The surface this nanobody covers is built from helices and an adjoining strand, with exposed phenylalanines lying among lysines and arginines. It belongs to a RelE/ParE family toxin of a type II toxin-antitoxin system from Methanosarcinales. No affinity was measured for any design here: the structures and the binding outcomes are all computed predictions.

The target sequence: MTYRVVTTPRFEKETKVLFKKDPVLFNRFKKAATSIRDNPECGKPLRNVLKGYRRVHVGHFVLIYEIDGDNNIITLVSFTHHDKAY

The starting nanobody: QVQLQESGGGLVQAGGSLRLSCAASGSISSFPAVGWYRQAPGKEREFVATIRYFGSTEYADSVKGRFTISRDNAKNTVYLQMNSLKPEDTAVYYCAVSKALIPDSEEDIDYWGQGTQVTVSS

Modelled complex:
């Protein structure tokens, strides 16, 4: 069973200019997204108001995502610079 | 639901050019990836080109440098400019959209167009 990696409007807004201007970052993101697809629980689970989400680091950015195991969907929620994510 | 309609196919001599269009009935901007596939007689459908919501493009090796994918969000349309056409480009060309950001296979495609025939004569 292979997970599908989908986006949200928020993720697309945050990444549109960033990925267009930084192909190296996009390639690093693709590797991270593929790792999440193949092993969804590889990211650290988040707590409190973000309970149910997980995160991984991609360079200086934090990728927040959630897993829908019932439908085999991983939803990319946000992609925010580490200094602004905390 | 989205319906996709290709146009711009036809018969062209080798070395010529065609521009394919794909008009969508629903919002194409709600799909992170939009692309083109083709199927020659007796062959499996193969990837041609894709464009993502941030403008990144990818091409099959066989069409690199000759084909250009683009999109016009205001017109809800995707284009494939095909230059320096060869007889081996003869195929039915399909527009495709995917909710997956990194579609690995045809199974990741959510909606297909009906196809437009491109025939390149020698």
């Amino acid at each position: 069973m292979t997970y599908r990696v989908v986006t949200t409007p928020r993720f697309e807004k945050e990444t549109k200019v960033l990925f267009k201007k930084d192909p190296v970052l996009f390639n690093r993101f693709k590797k991270a997204a593929t790792s999440i697809r193949d092993n969804p629980e590889c990211g650290k689970p988040l707590r409190n108001v973000l309970k149910g989400y997980r995160r991984v680091h991609v360079g200086h950015f934090v990728l927040i995502y959630e897993i829908d195991g019932d439908n085999n969907i991983i939803t990319l929620v946000s992609f925010t610079h580490h200094d602004k994510a905390y | 639901q989205v319906q996709l309609q290709e146009s711009g196919g036809g018969l062209v001599q080798a070395g010529g050019s065609l521009r394919l269009s794909c008009a969508a009935s629903g919002s194409i901007s709600s799909f992170p990836a939009v692309g083109w596939y083709r199927q020659a007689p007796g062959k499996e459908r193969e990837f041609v080109a894709t464009i993502r919501y941030f403008g990144s493009t990818e091409y099959a090796d066989s069409v690199k440098g000759r084909f250009t994918i683009s999109r016009d969000n205001a017109k809800n349309t995707v284009y494939l400019q095909m230059n320096s056409l060869k007889p081996e480009d003869t195929a039915v060309y399909y527009c495709a959209v995917s909710k997956a950001l990194i579609p690995d296979s045809e199974e990741d495609i959510d909606y297909w167009g009906q196809g437009t025939q491109v025939t390149v004569s020698s």

Numbering runs sequentially along each chain, without an antibody scheme. In the starting model, the binder's CDR2 loop lies against the target's helices around Lys16, Phe19 and Phe26, while CDR3 meets the target's strand at Arg4 and Val5 and reaches across to Arg37. Each variant is made from the baseline, the best design so far, and compared with it.

The substitution S56N lengthens a CDR2 serine that only grazes the target's Phe26. For binding to the target, it is predicted to be beneficial. Asn56 rests against the Phe26 ring, so its extra reach probably closes a small gap. S56N enters the baseline.

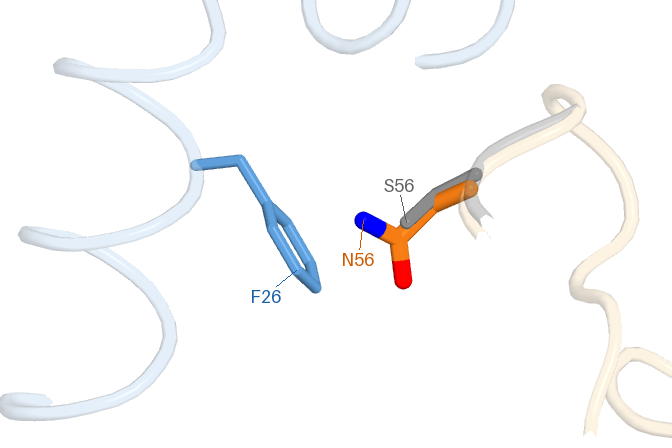
S56N beside the target's Phe26, with the old side chain in gray, the new one in orange and the target in blue. In every panel, a dashed line is a polar contact in that particular model; the text goes by what most predictions agree on, which may be fewer bonds.

F54V removes a CDR2 ring that lies against the target's Lys16, Phe19 and Phe26. It is expected to render the binder neither more nor less potent. Val54 keeps the phenylalanine contacts but loses Lys16, and the CDR3 contacts shift. The large ring appears dispensable, but the baseline stays as it is.

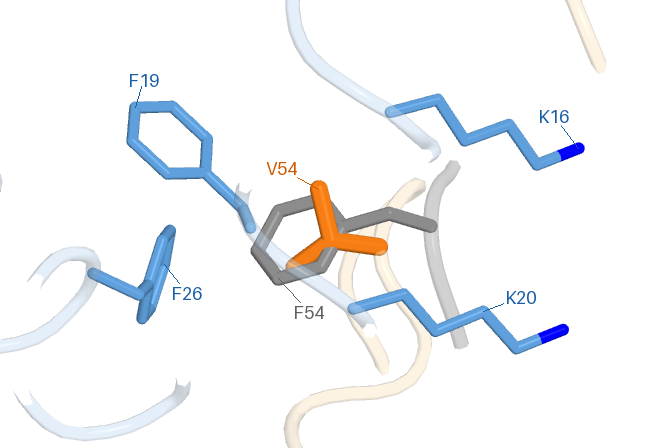
F54V with the target's Lys16, Phe19, Lys20 and Phe26.

A100L, D108Q and D110Y come together in CDR3. Ala100 brushes the target's strand from Arg4 to Val6, Asp108 makes a backbone hydrogen bond to Arg4, and Asp110 forms a salt bridge with that arginine. Predicted binding after these substitutions: greatly reduced. The variant has no reliable bound position. Removing acids near an arginine is a plausible cause, as is crowding by leucine, but their effects cannot be separated.

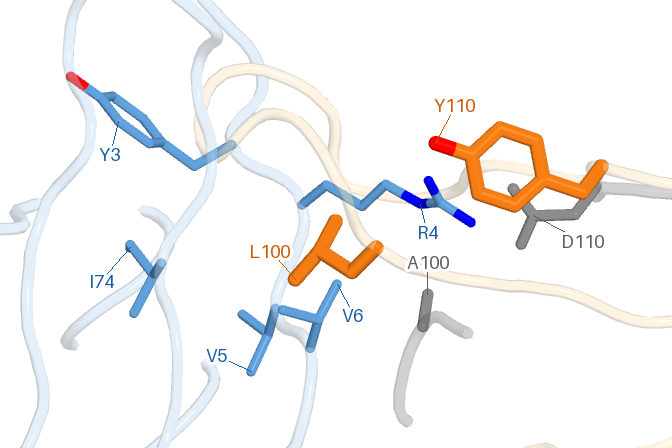
A100L and D110Y laid onto the baseline pose, near the target's Arg4, Val5 and Val6.

In CDR2, Y53K, F54M and E58Y are combined. Tyr53 lies against the target's Glu12 and Lys16 and hydrogen-bonds to Thr15, Phe54 covers the aromatic patch, and Glu58 pairs with the target's Lys30. For binding, the combination is predicted to be very harmful. No dependable complex emerges. Adding a lysine and removing an acid probably suits this basic surface poorly, though no single substitution can be blamed.

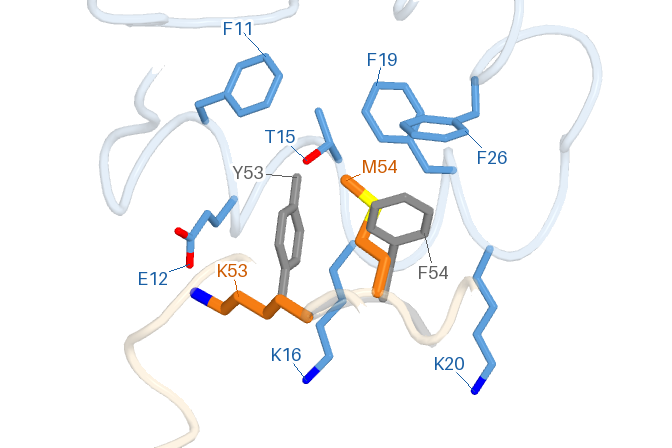
F54M and Y53K laid onto the baseline pose, with the target's Glu12, Thr15, Lys16, Phe19 and Phe26.

S98N enlarges a CDR3 serine that is in only marginal contact with the target's Arg4. It is expected to render the binder far less potent, and the model cannot place the variant with confidence. So faint a contact does not explain the loss; perhaps the loop needs a small residue here to hold its shape.

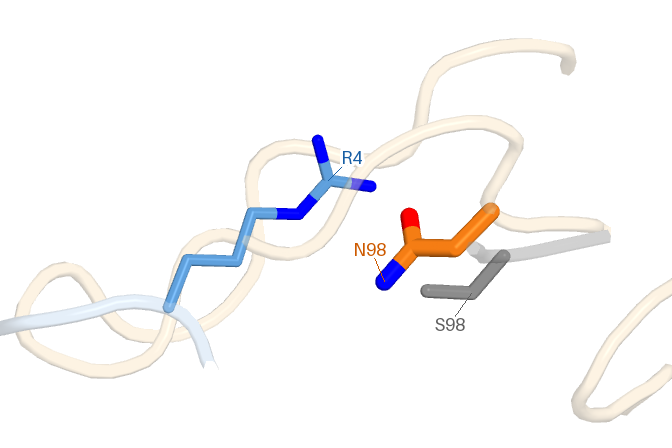
S98N laid onto the baseline pose, beside the target's Arg4.

R52Q replaces a CDR2 arginine that leans on the target's Phe26 while sitting near the like charge of Lys30. Computed binding after R52Q: reduced. Gln52 makes no lasting contact with the target, although the binder's Ala100 now meets Arg4. The lost packing seems to outweigh any relief from charge repulsion.

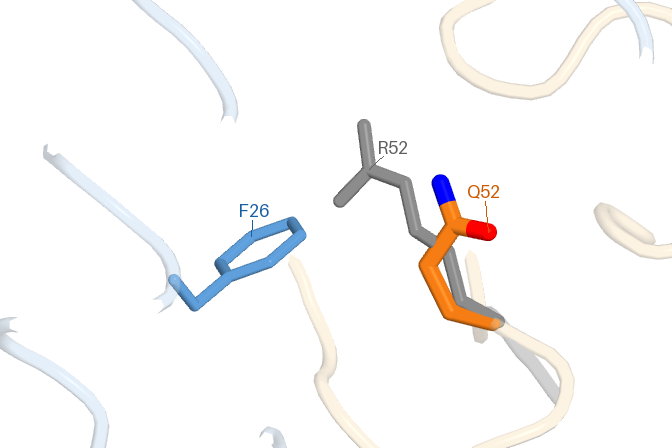
R52Q beside the target's Phe26.

L101Q alters a CDR3 leucine whose backbone hydrogen-bonds to that of the target's Val5, and whose side chain rests on Thr7 and Phe29. For binding, the substitution is predicted to be severely harmful. The variant finds no convincing placement. A likely reason is that an amide gives up its hydrogen bonds to water on entering a largely nonpolar site and gets little in return.

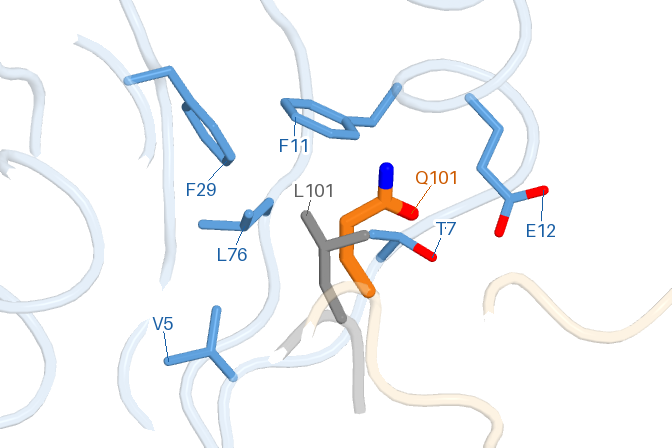
L101Q laid onto the baseline pose, among the target's Val5, Thr7, Phe11, Phe29 and Leu76.

P32E, Y53T and D110Q span all three binder loops. Pro32 in CDR1 skims the target's Thr7 and Glu12, Tyr53 holds the helix around Thr15, and Asp110 pairs with the target's Arg4. Together they are expected to render the binder much less potent. There is no trustworthy pose to read contacts from. Loss of the ring, loss of the salt bridge and a new acid near the target's Glu12 could each contribute.

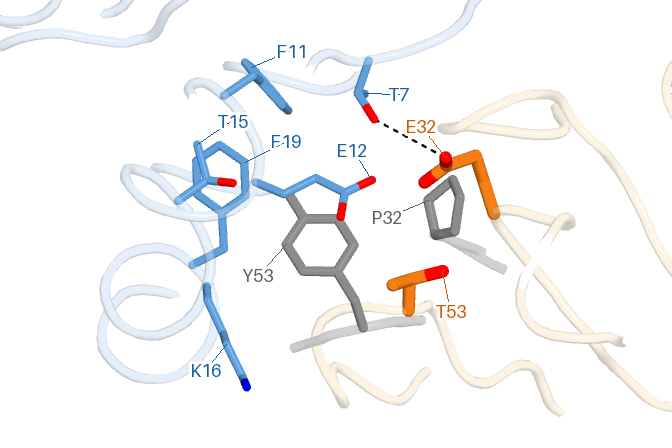
Y53T and P32E with the target's Thr7, Glu12, Thr15 and Lys16.

Y53D changes that tyrosine alone, testing its contacts with the target's Glu12, Thr15 and Lys16. Predicted binding after Y53D: sharply reduced. The model settles on no clear complex. Aspartate is probably too short to replace the ring's packing and hydrogen bond, and it brings negative charge toward Glu12.

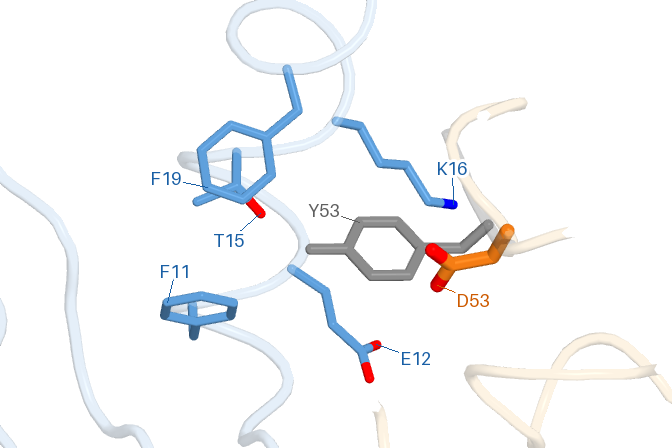
Y53D with the target's Phe11, Glu12, Thr15, Lys16 and Phe19.

A100D puts an aspartate in CDR3, where alanine lightly touches the target's Arg4, Val5 and Val6. For binding, it is predicted to be highly beneficial. Asp100 packs against Arg4 and Val5, and the binder's Ile102 gains contact with the target's Val5 and Ala33. A closer fit to the strand and a negative charge near the arginine probably both help, although no salt bridge from Asp100 is seen. A100D joins S56N in the baseline.

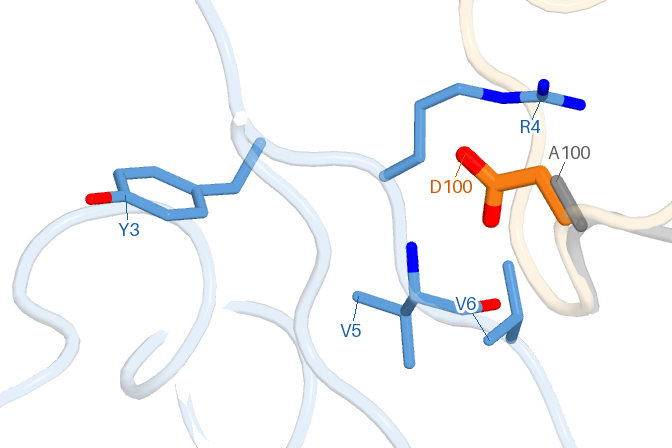
A100D along the target's Tyr3, Arg4, Val5 and Val6.

R52Y, L101I and D108S are made together. Arg52 lies on the target's Phe26 near Lys30, Leu101 meets Val5, Thr7 and Phe29, and Asp108 has its backbone hydrogen bond to Arg4. The set is expected to render the binder more potent, and all three are carried forward. Tyr52 keeps Phe26 without the like charge, Ile101 adds packing on Val5, and Ser108 preserves the hydrogen bond. Elsewhere, the binder's Phe54 reaches the target's Lys20, and its Ile102 reaches Thr34 and Arg37. Tyrosine may supply the packing that glutamine lacked, but the credit belongs to the group.

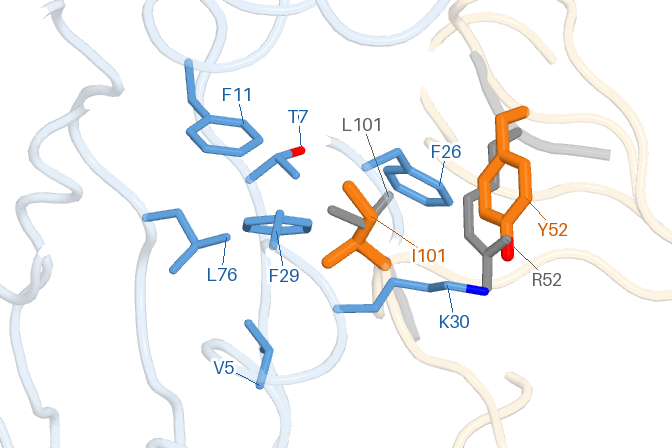
L101I and R52Y with the target's Val5, Thr7, Phe26, Phe29 and Lys30.

F54N puts a small amide in place of the binder ring that now touches the target's Lys16, Phe19, Lys20 and Phe26. For binding, the modelled effect is beneficial. Asn54 retains all of these but Lys20. The binder's Asn56 packs against Phe26, its Asp100 gains a hydrogen bond to the Val5 backbone, and its Ile102 leaves Lys30. A smaller, polar residue may suit this lysine-bordered patch and let the loops settle. F54N enters the baseline.

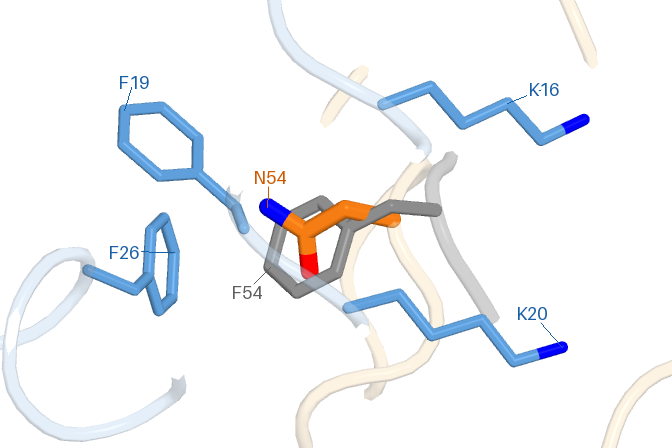
F54N with the target's Lys16, Phe19, Lys20 and Phe26.

N54S shortens the same position, where asparagine contacts the target's Lys16, Phe19 and Phe26. Predicted binding after N54S: essentially unchanged. Ser54 keeps only Lys16, but the binder's Asn56 now packs against Phe19, which may compensate. The baseline retains Asn54.

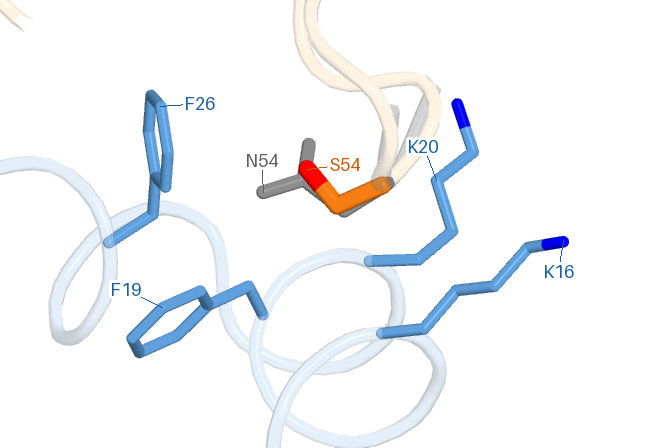
N54S with the target's Lys16, Phe19, Lys20 and Phe26.

Y53E gives the binder a glutamate where tyrosine meets the target's Glu12, Thr15 and Lys16. It is expected to render the binder less potent. Glu53 forms a salt bridge with Lys16, but the Glu12 and Thr15 contacts disappear, as does the bond from the binder's Ser108 to Arg4. As with aspartate, an acid seems a poor exchange for the ring and its hydroxyl, even when it finds a partner.

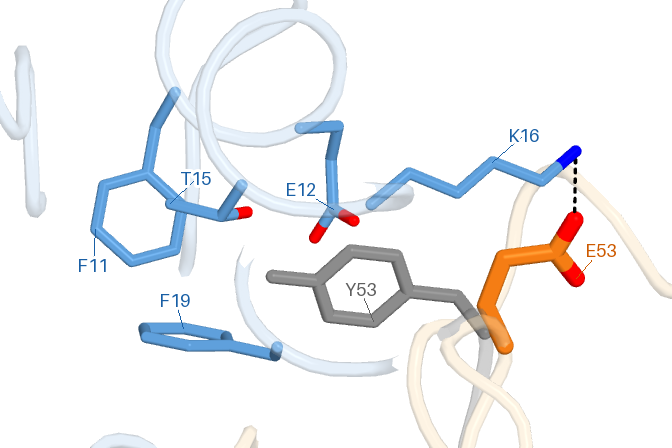
Y53E with the target's Glu12, Thr15 and Lys16.

N54I, N56V and I102L form one variant. Asn54 lies on the target's Lys16, Phe19 and Phe26; Asn56 touches Phe26 and by now hydrogen-bonds to the Phe19 backbone; Ile102 contacts Val5, Ala33, Thr34 and Arg37. For binding, the set is predicted to be harmful. The packing survives, and Leu102 adds the target's Lys30, but the hydrogen bonds from binder positions 56 and 100 to the target's backbone are lost. That may explain the decline, though no substitution is isolated.

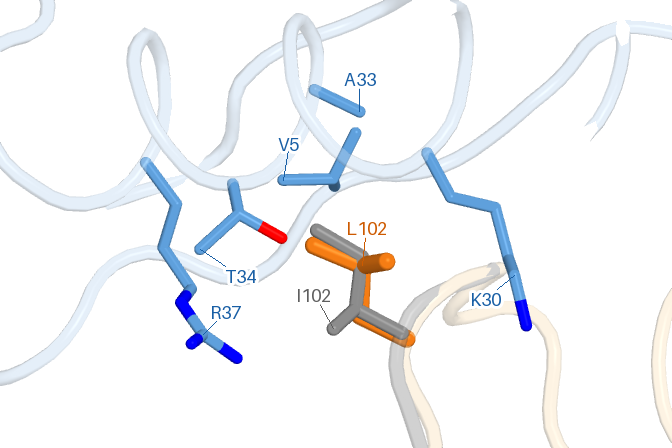
I102L among the target's Val5, Lys30, Ala33, Thr34 and Arg37.

K99W replaces a CDR3 lysine that skirts the target from Arg4 to Thr7. It is expected to render the binder less potent. Trp99 still only grazes the strand, while the binder's Gly55 gains a backbone hydrogen bond to the target's Lys20. These contacts do not account for the decline.

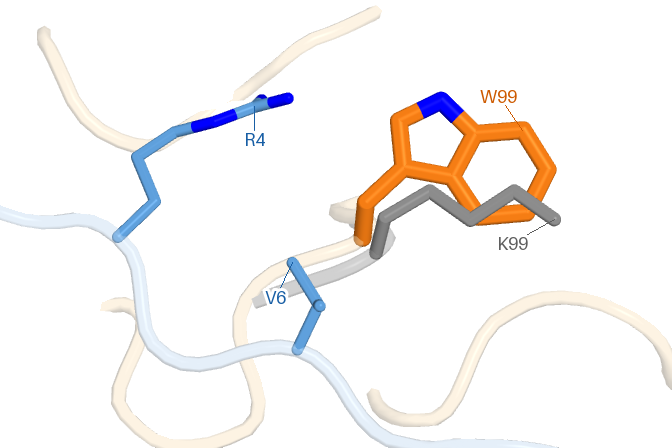
K99W beside the target's Arg4 and Val6.

I101M changes the binder isoleucine that pairs with the backbone of the target's Val5 and packs against Val5 and Phe29. Computed binding after I101M: about the same. Met101 keeps the backbone pairing and Phe29, trades Val5 packing for Thr7 and Phe26, and adds a backbone hydrogen bond to Lys30. The site seems to accept several nonpolar shapes, and Ile101 stays.

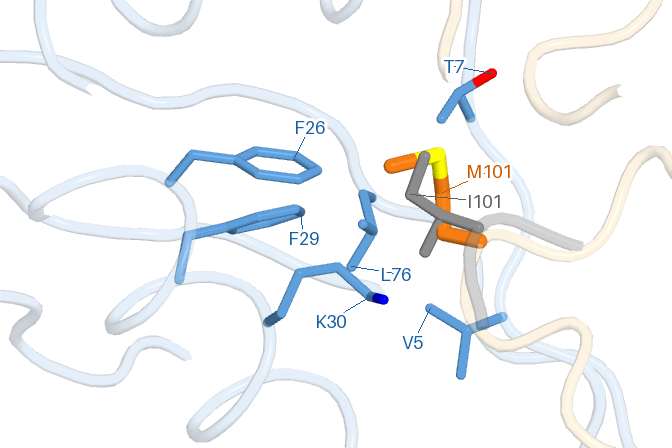
I101M among the target's Val5, Thr7, Phe26, Phe29 and Lys30.

The best design overall carries R52Y, F54N, S56N, A100D, L101I and D108S, and is predicted to bind far better than the starting nanobody, with a confidently modelled interface.

Its sequence: QVQLQESGGGLVQAGGSLRLSCAASGSISSFPAVGWYRQAPGKEREFVATIYYNGNTEYADSVKGRFTISRDNAKNTVYLQMNSLKPEDTAVYYCAVSKDIIPDSEESIDYWGQGTQVTVSS

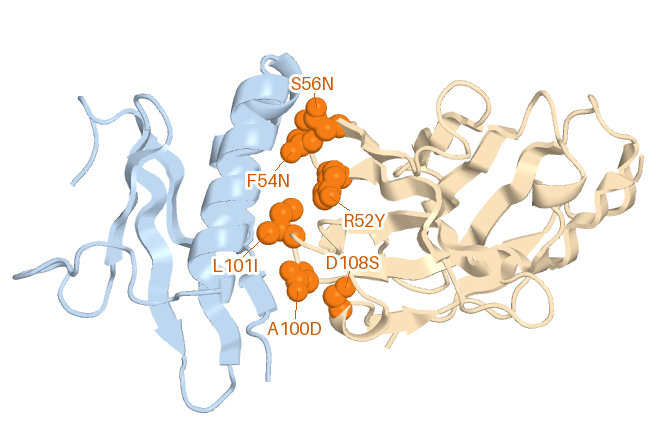
The whole final complex, with the target in pale blue, the binder in pale orange and the side chains that differ from the start as orange spheres.

Along the target's strand, the predictions favor an acidic CDR3 with a nonpolar center. Binder Asp100, the clearest single gain, lies against the target's Arg4, while binder Asp110 and Asp104 form salt bridges with Arg4 and Arg37. Position 101 pairs with the target's Val5 backbone and wants a hydrophobic side chain, such as isoleucine, leucine or methionine, against Phe29. Beside it, Ile102 spans strand and helix, and serine suffices for the backbone bond at 108.

On the helices, the predictions favor binder Tyr53 at the target's Thr15, a side chain at 52 large enough to reach Phe26, and Asn56 by the Phe19 backbone, with Glu58 retained opposite the target's Lys30. Position 54 is tolerant and does best with asparagine or serine. The binder changes they advise against are an acid at 53, glutamine at 52 or 101, asparagine at 98, tryptophan at 99 and, on the weaker evidence of combined substitutions, removal of the acids at 58 and 110.